# A minibinder against the loops of a universal stress protein

The surface this binder covers on its target, a universal stress protein from Hyphomicrobiales, is made mostly of two loops. Both mix exposed hydrophobic side chains with polar groups.

Target: MAGGKRLLCCVNGSAHAVRAVELACRLGPALGLGLTFLVVNHLRSASGFPPIRALQPEEAKEILDTAVRYARTHGIHDVGAEALEAADVAACVLDYARTRDIEHIVVGTGNPPFIGRLLIGSVSEAIVSGAHCPVTVAR

Starting binder: MSEEEIRREIERLKRLARGYGELQRALDALLEKLQKGGVTPASLEEFRRVFFDAVAEVDDEEVYREVRREVDAFLKRLQ

All structures and outcomes here are computed, and no experiment backs the verdicts on binding.

Helices 2 and 3 of the 79-residue binder meet the target loop running from Arg44 to Gln56. Binder helix 4 and the turn before it meet the other loop, Asn111 to Ile115. Each variant is built from and compared with the current lead, initially the starting binder.

## The edges of the interface

Predicted engagement of the target by the p.Glu22Asn variant is essentially unchanged. Binder Glu22 forms a salt bridge with target Arg44, whereas the neutral asparagine keeps only the contact with target Ala54. Binder Asp53 now pairs with Arg44, which may compensate. The current lead stays.

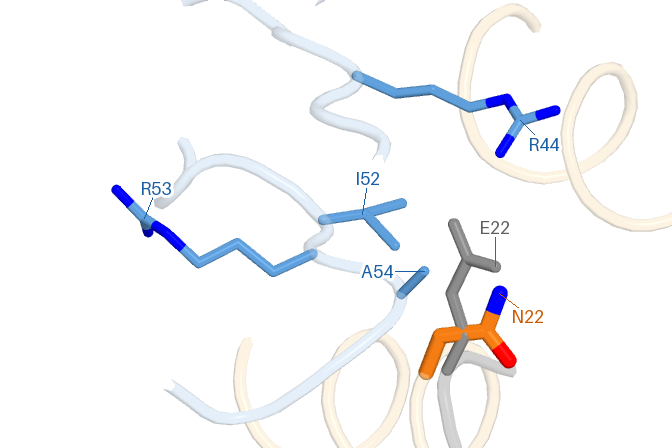
The p.Glu22Asn change near target Arg44 and Ala54, with the old side chain gray, the new one orange and target residues blue. Throughout, dashed lines are the polar contacts of just the one model drawn; the text follows the consensus of the predictions, so the two can differ.

The pair p.Arg25Glu and p.Glu46Leu raises a flag for a possible large loss of predicted affinity. Binder Arg25 donates hydrogen bonds to the backbone of target Arg53 and Ala54, which glutamate cannot do. Binder Glu46, lying against target Ala46 and Ser47, loses its charge. The variant cannot be placed reliably on the target, and either change could be responsible.

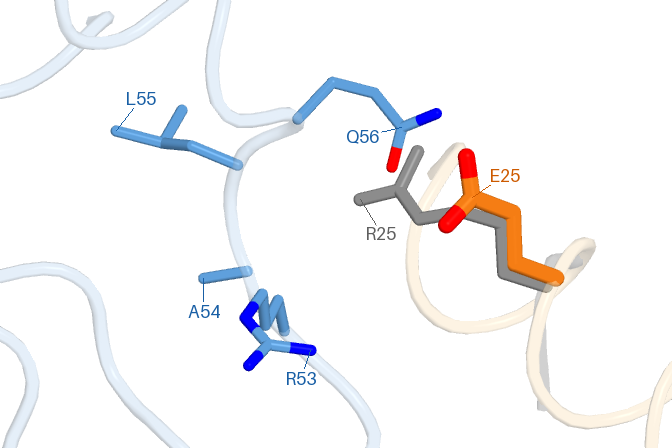
The p.Arg25Glu change, laid onto the earlier pose, near target Arg53, Ala54 and Gln56.

Against the target, p.Val58Trp with p.Asp60Met makes for a worse predicted binder. Binder Val58 shares a backbone hydrogen bond with target Phe114, which binder Asp60 only grazes. Neither replacement holds a consistent contact, and the binder moves. Perhaps the turn cannot accommodate the extra bulk while keeping its backbone aligned.

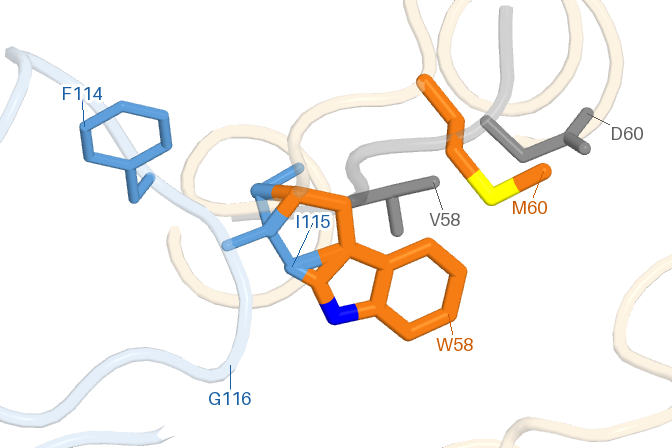
The p.Val58Trp and p.Asp60Met changes near target Phe114 and Ile115, with the old binder laid onto the new pose.

## The target loop around Phe49 and Ile52

Evaluated together, p.Arg25Lys and p.Ala26Phe help predicted binding. Binder Ala26 reaches only target Ile52, while phenylalanine spans target Ala46, Phe49 and Ile52. Binder Lys25 gives up the arginine's hydrogen bonds and just brushes target Gln56. The added hydrophobic burial plausibly outweighs that loss, though the changes are not separated here. This variant becomes the current lead.

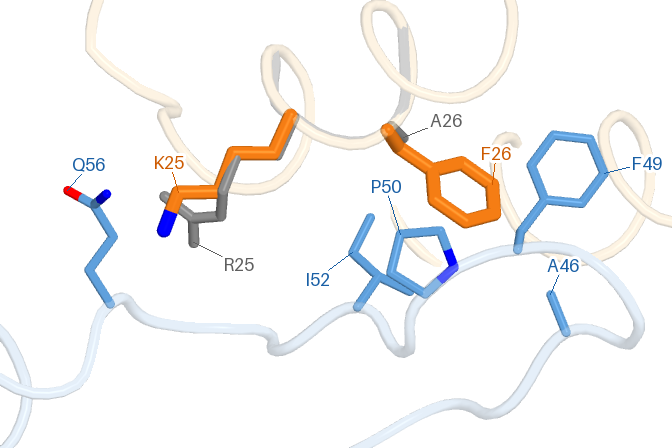
The p.Arg25Lys and p.Ala26Phe changes near target Ala46, Phe49, Ile52 and Gln56, with the old binder laid onto the new pose.

Per the model, p.Leu30Pro with p.Lys33Arg probably lowers affinity sharply. Binder Leu30 and Lys33 both rest against target Phe49, and without them no credible complex emerges. Proline is the likelier cause, since it lacks the amide hydrogen needed within a helix and could distort helix 2.

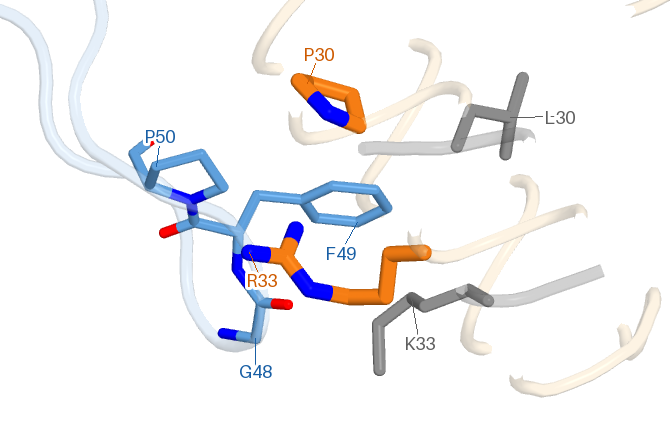
The p.Leu30Pro and p.Lys33Arg changes, laid onto the earlier pose, near target Gly48 and Phe49.

Modelled engagement intensifies in the variant carrying p.Glu22Val and p.Ser43Met. Binder Val22 trades the glutamate's contacts with target Arg53 and Gln56 for a nonpolar one with target Ala54. Binder Met43 reaches target Gly48 and Phe49, where serine hardly meets Phe49. The binder also resettles: its Phe26 leaves target Ala46 and Phe49 for Arg44, and its Lys25 bonds to the target Arg53 backbone. Either change may contribute, and both enter the current lead.

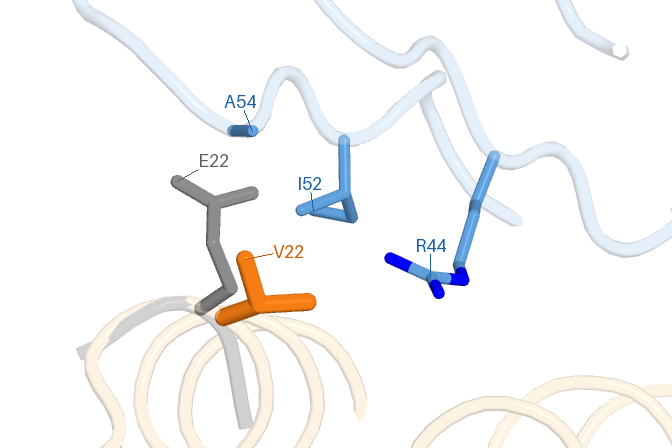
The p.Glu22Val change near target Arg44, Ile52 and Ala54, with the old binder laid onto the new pose.

For p.Met43Trp with p.Glu61Lys, the flag is a possible steep drop in predicted affinity. Binder Trp43 keeps the methionine's contacts and adds a hydrogen bond to the target Gly48 backbone, yet binder Leu30 and Lys33 lose hold of target Phe49. The large ring may crowd them out. Binder residue 61 still meets target Phe114, but its reversed charge could also matter.

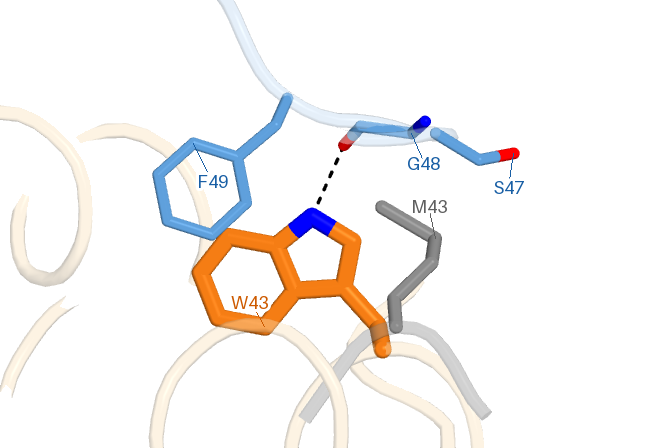
The p.Met43Trp change near target Ser47, Gly48 and Phe49.

The single change p.Phe26Val makes for a worse binder in the prediction. Binder Phe26 touches both target Arg44 and Ile52, while valine reaches only Ile52, and binder Lys25 slides toward target Ala54 and Leu55. The ring's reach therefore seems useful, and valine's branching also suits a helix less well.

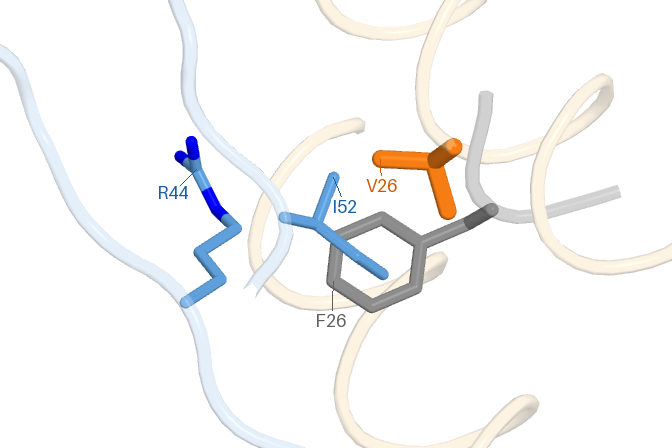
The p.Phe26Val change near target Arg44 and Ile52.

## The Phe114 patch and the Phe49 loop

Assessed together, p.Leu30Arg and p.Tyr64Gln badly hurt predicted binding. Binder Leu30 covers target Phe49, and binder Tyr64 covers target Phe114 and Ile115. Polar replacements probably weaken both hydrophobic patches at once, and the model finds no dependable arrangement.

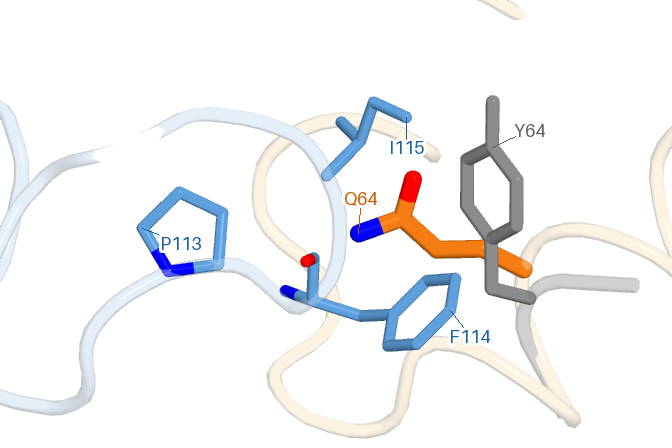
The p.Tyr64Gln change, laid onto the earlier pose, near target Phe114 and Ile115.

According to the model, p.Glu46Leu with p.Glu61Phe probably cuts affinity severely. Binder Glu46 lies against target Ser47, and binder Glu61 against target Phe114. Another ring beside Phe114 might look attractive, but the variant has no trustworthy placement. Losing two acidic surface residues may matter, though their shares cannot be separated.

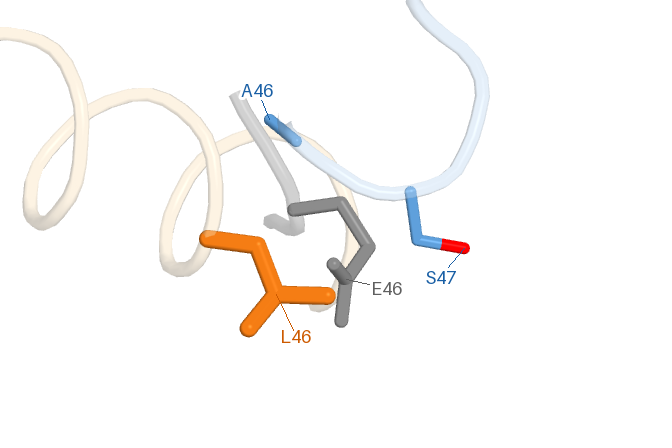
The p.Glu46Leu change near target Ala46 and Ser47.

Computed engagement by the p.Tyr64Leu variant wanes greatly. Where binder Tyr64 covers target Phe114 and Ile115, leucine only skims Phe114. The hydrogen bonds from binder Val58 to target Phe114 and binder Glu57 to target Ser122 also vanish. Hydrophobicity alone appears insufficient here, and the broad ring may steady this whole end of the interface.

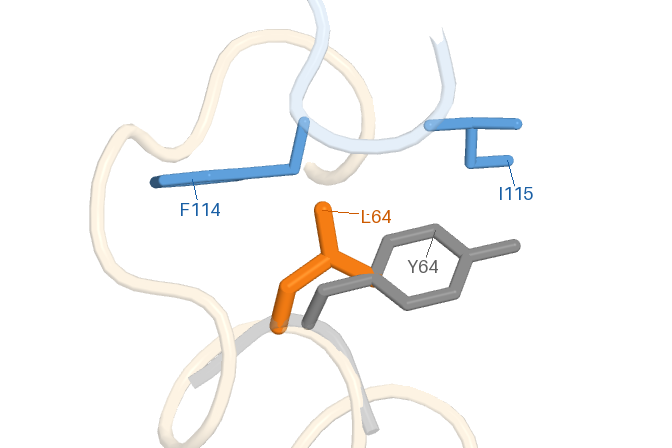
The p.Tyr64Leu change near target Phe114 and Ile115.

The combination of p.Lys33Arg and p.Glu57Leu is flagged for a possible major loss of predicted affinity. Binder Arg33 reproduces the lysine's contact with target Phe49 and its bond to the target Gly48 backbone. Binder Leu57 cannot make the glutamate's hydrogen bond to target Ser122 and merely brushes target Arg44. That points toward position 57, without isolating it.

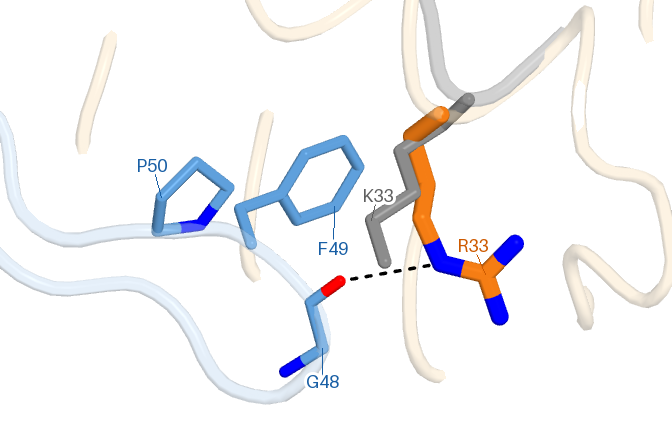
The p.Lys33Arg change near target Gly48, Phe49 and Pro50.

Together, p.Ala29Ile and p.Glu61Asn make for a far worse predicted binder. Binder Ile29 contacts target Phe49, Pro50 and Ile52 more fully than alanine does, and binder Asn61 still meets target Phe114. However, binder Lys25, Glu57 and Val58 lose their hydrogen bonds to the target. A local gain in packing may come at the expense of the overall fit.

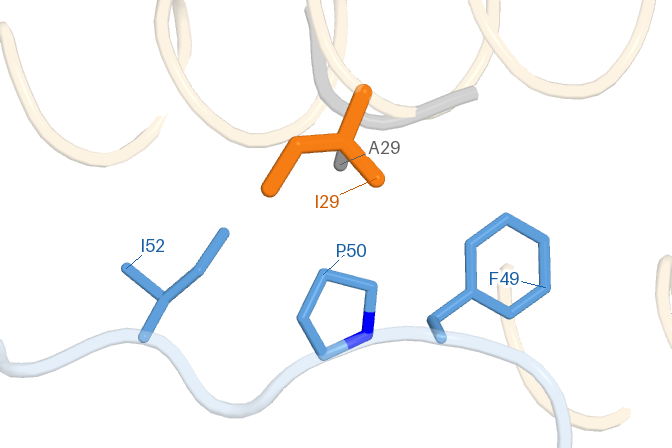
The p.Ala29Ile change near target Phe49, Pro50 and Ile52.

## The target's Arg44 stretch and the flanking contacts

On evaluation, p.Met43Ser with p.Glu57Asp hurts predicted binding. Binder Ser43 gives up the methionine's close contact with target Gly48 and Phe49. The shorter binder Asp57 abandons target Ser122 for a salt bridge with target Arg44 and a backbone hydrogen bond with target Asn111. These new polar links apparently fail to repay the losses.

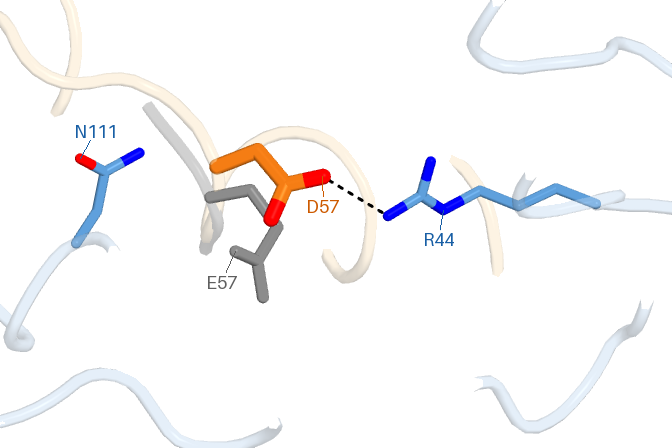
The p.Glu57Asp change near target Arg44 and Asn111, with the old binder laid onto the new pose.

Per the model, p.Val50Arg with p.Ala54Ile probably reduces affinity greatly. Binder Val50 lies against target Arg44, Ser45 and Ala46. Arginine gains a hydrogen bond to the Ser45 backbone but leaves Arg44, which binder Ile54 touches just as alanine does. The contacts alone explain little, although crowding or a positive charge near Arg44 could be costly.

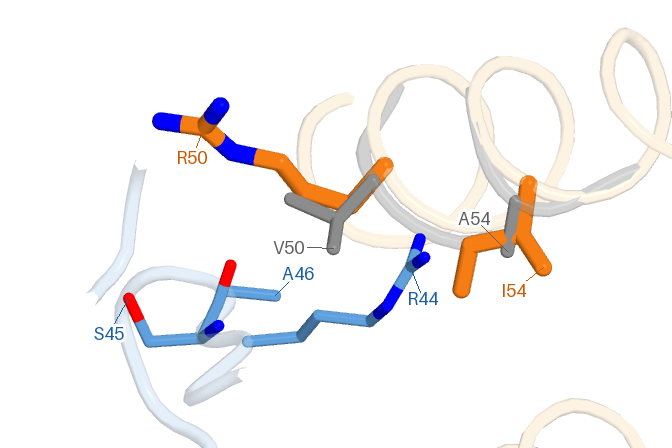
The p.Val50Arg and p.Ala54Ile changes near target Arg44, Ser45 and Ala46.

Predicted engagement by the p.Arg65Leu variant holds about steady. Either side chain at binder position 65 leans on target Phe114, suggesting that this contact uses the arginine's carbon chain more than its charge. The current lead keeps Arg65.

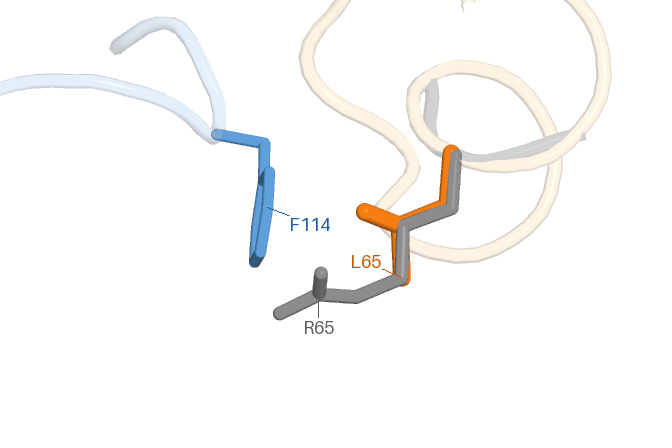
The p.Arg65Leu change near target Phe114.

The flag on p.Lys25Tyr with p.Glu46Ile is a possible large loss of predicted affinity. Binder Lys25 lies along target Ile52 and bonds to the target Arg53 backbone, a role a rigid ring may fill poorly. Binder Glu46, beside target Ser47, again turns hydrophobic. As in both variants with leucine there, no convincing complex forms, though each includes a second change.

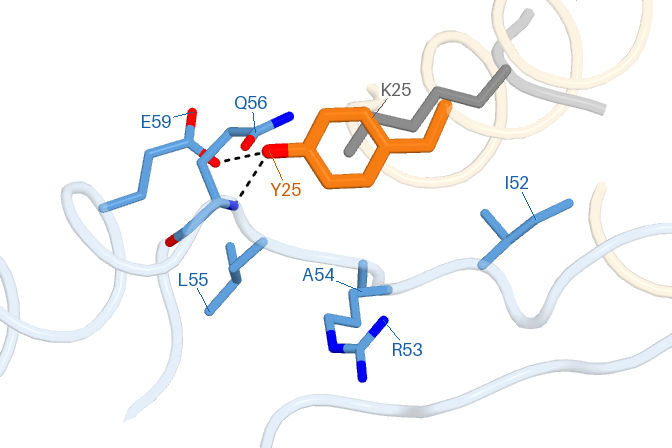
The p.Lys25Tyr change near target Ile52, Arg53 and Ala54.

Against the target, p.Val50Ala makes for a better predicted binder. Alanine keeps only the valine's contact with target Ala46. Meanwhile, binder Glu46 also reaches Ala46, and binder Arg49 bonds to the target Ser45 backbone, although binder Asp59 loses its hydrogen bond to target Asn111. The smaller, helix-friendly residue may let the loop settle closer. This variant becomes the current lead.

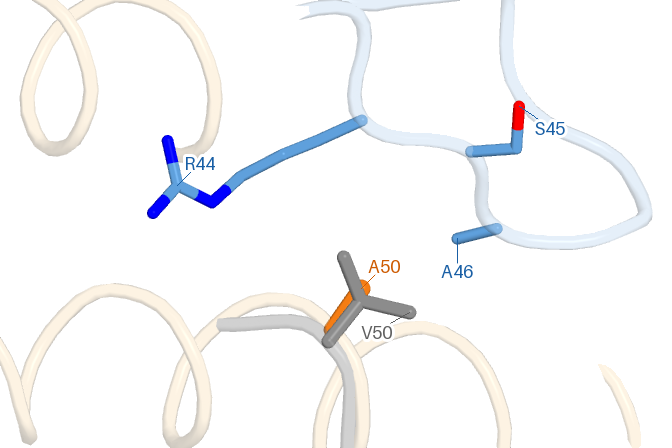
The p.Val50Ala change near target Arg44, Ser45 and Ala46.

## The whole interface

This last lead is the best design overall, carrying p.Glu22Val, p.Arg25Lys, p.Ala26Phe, p.Ser43Met and p.Val50Ala. It is predicted to bind far better than the start, with a confidently modelled interface.

Final binder: MSEEEIRREIERLKRLARGYGVLQKFLDALLEKLQKGGVTPAMLEEFRRAFFDAVAEVDDEEVYREVRREVDAFLKRLQ

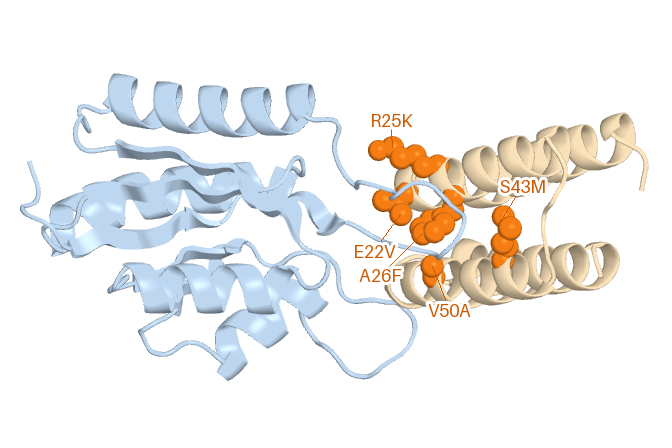
The final complex, with the target pale blue, the binder pale orange and side chains that differ from the start shown as orange spheres.

The predictions favor hydrophobic cover on both target loops, sized to each site. Single changes give the clearest evidence: binder position 64 prefers tyrosine to leucine over target Phe114 and Ile115, position 26 prefers phenylalanine to valine beside target Arg44 and Ile52, and position 50 prefers alanine to valine against target Ala46. Binder Leu30, Met43 and Phe47 surround target Phe49, though their individual contributions are not isolated.

Around these, the favored design uses binder Lys25, Lys33, Glu46 and Arg49 to hydrogen-bond with the first loop's backbone. Binder Glu57 reaches target Ser122, and binder Val58 pairs its backbone with target Phe114. Binder positions 22 and 65 appear more tolerant.

On the weaker evidence of paired changes, the predictions argue against replacing binder Glu46, Glu57 or Glu61, putting proline or charge at position 30, and adding bulk at 29, 50, 54 or 58. Extra contact at one residue seems worthwhile only when the binder keeps its fit against both loops.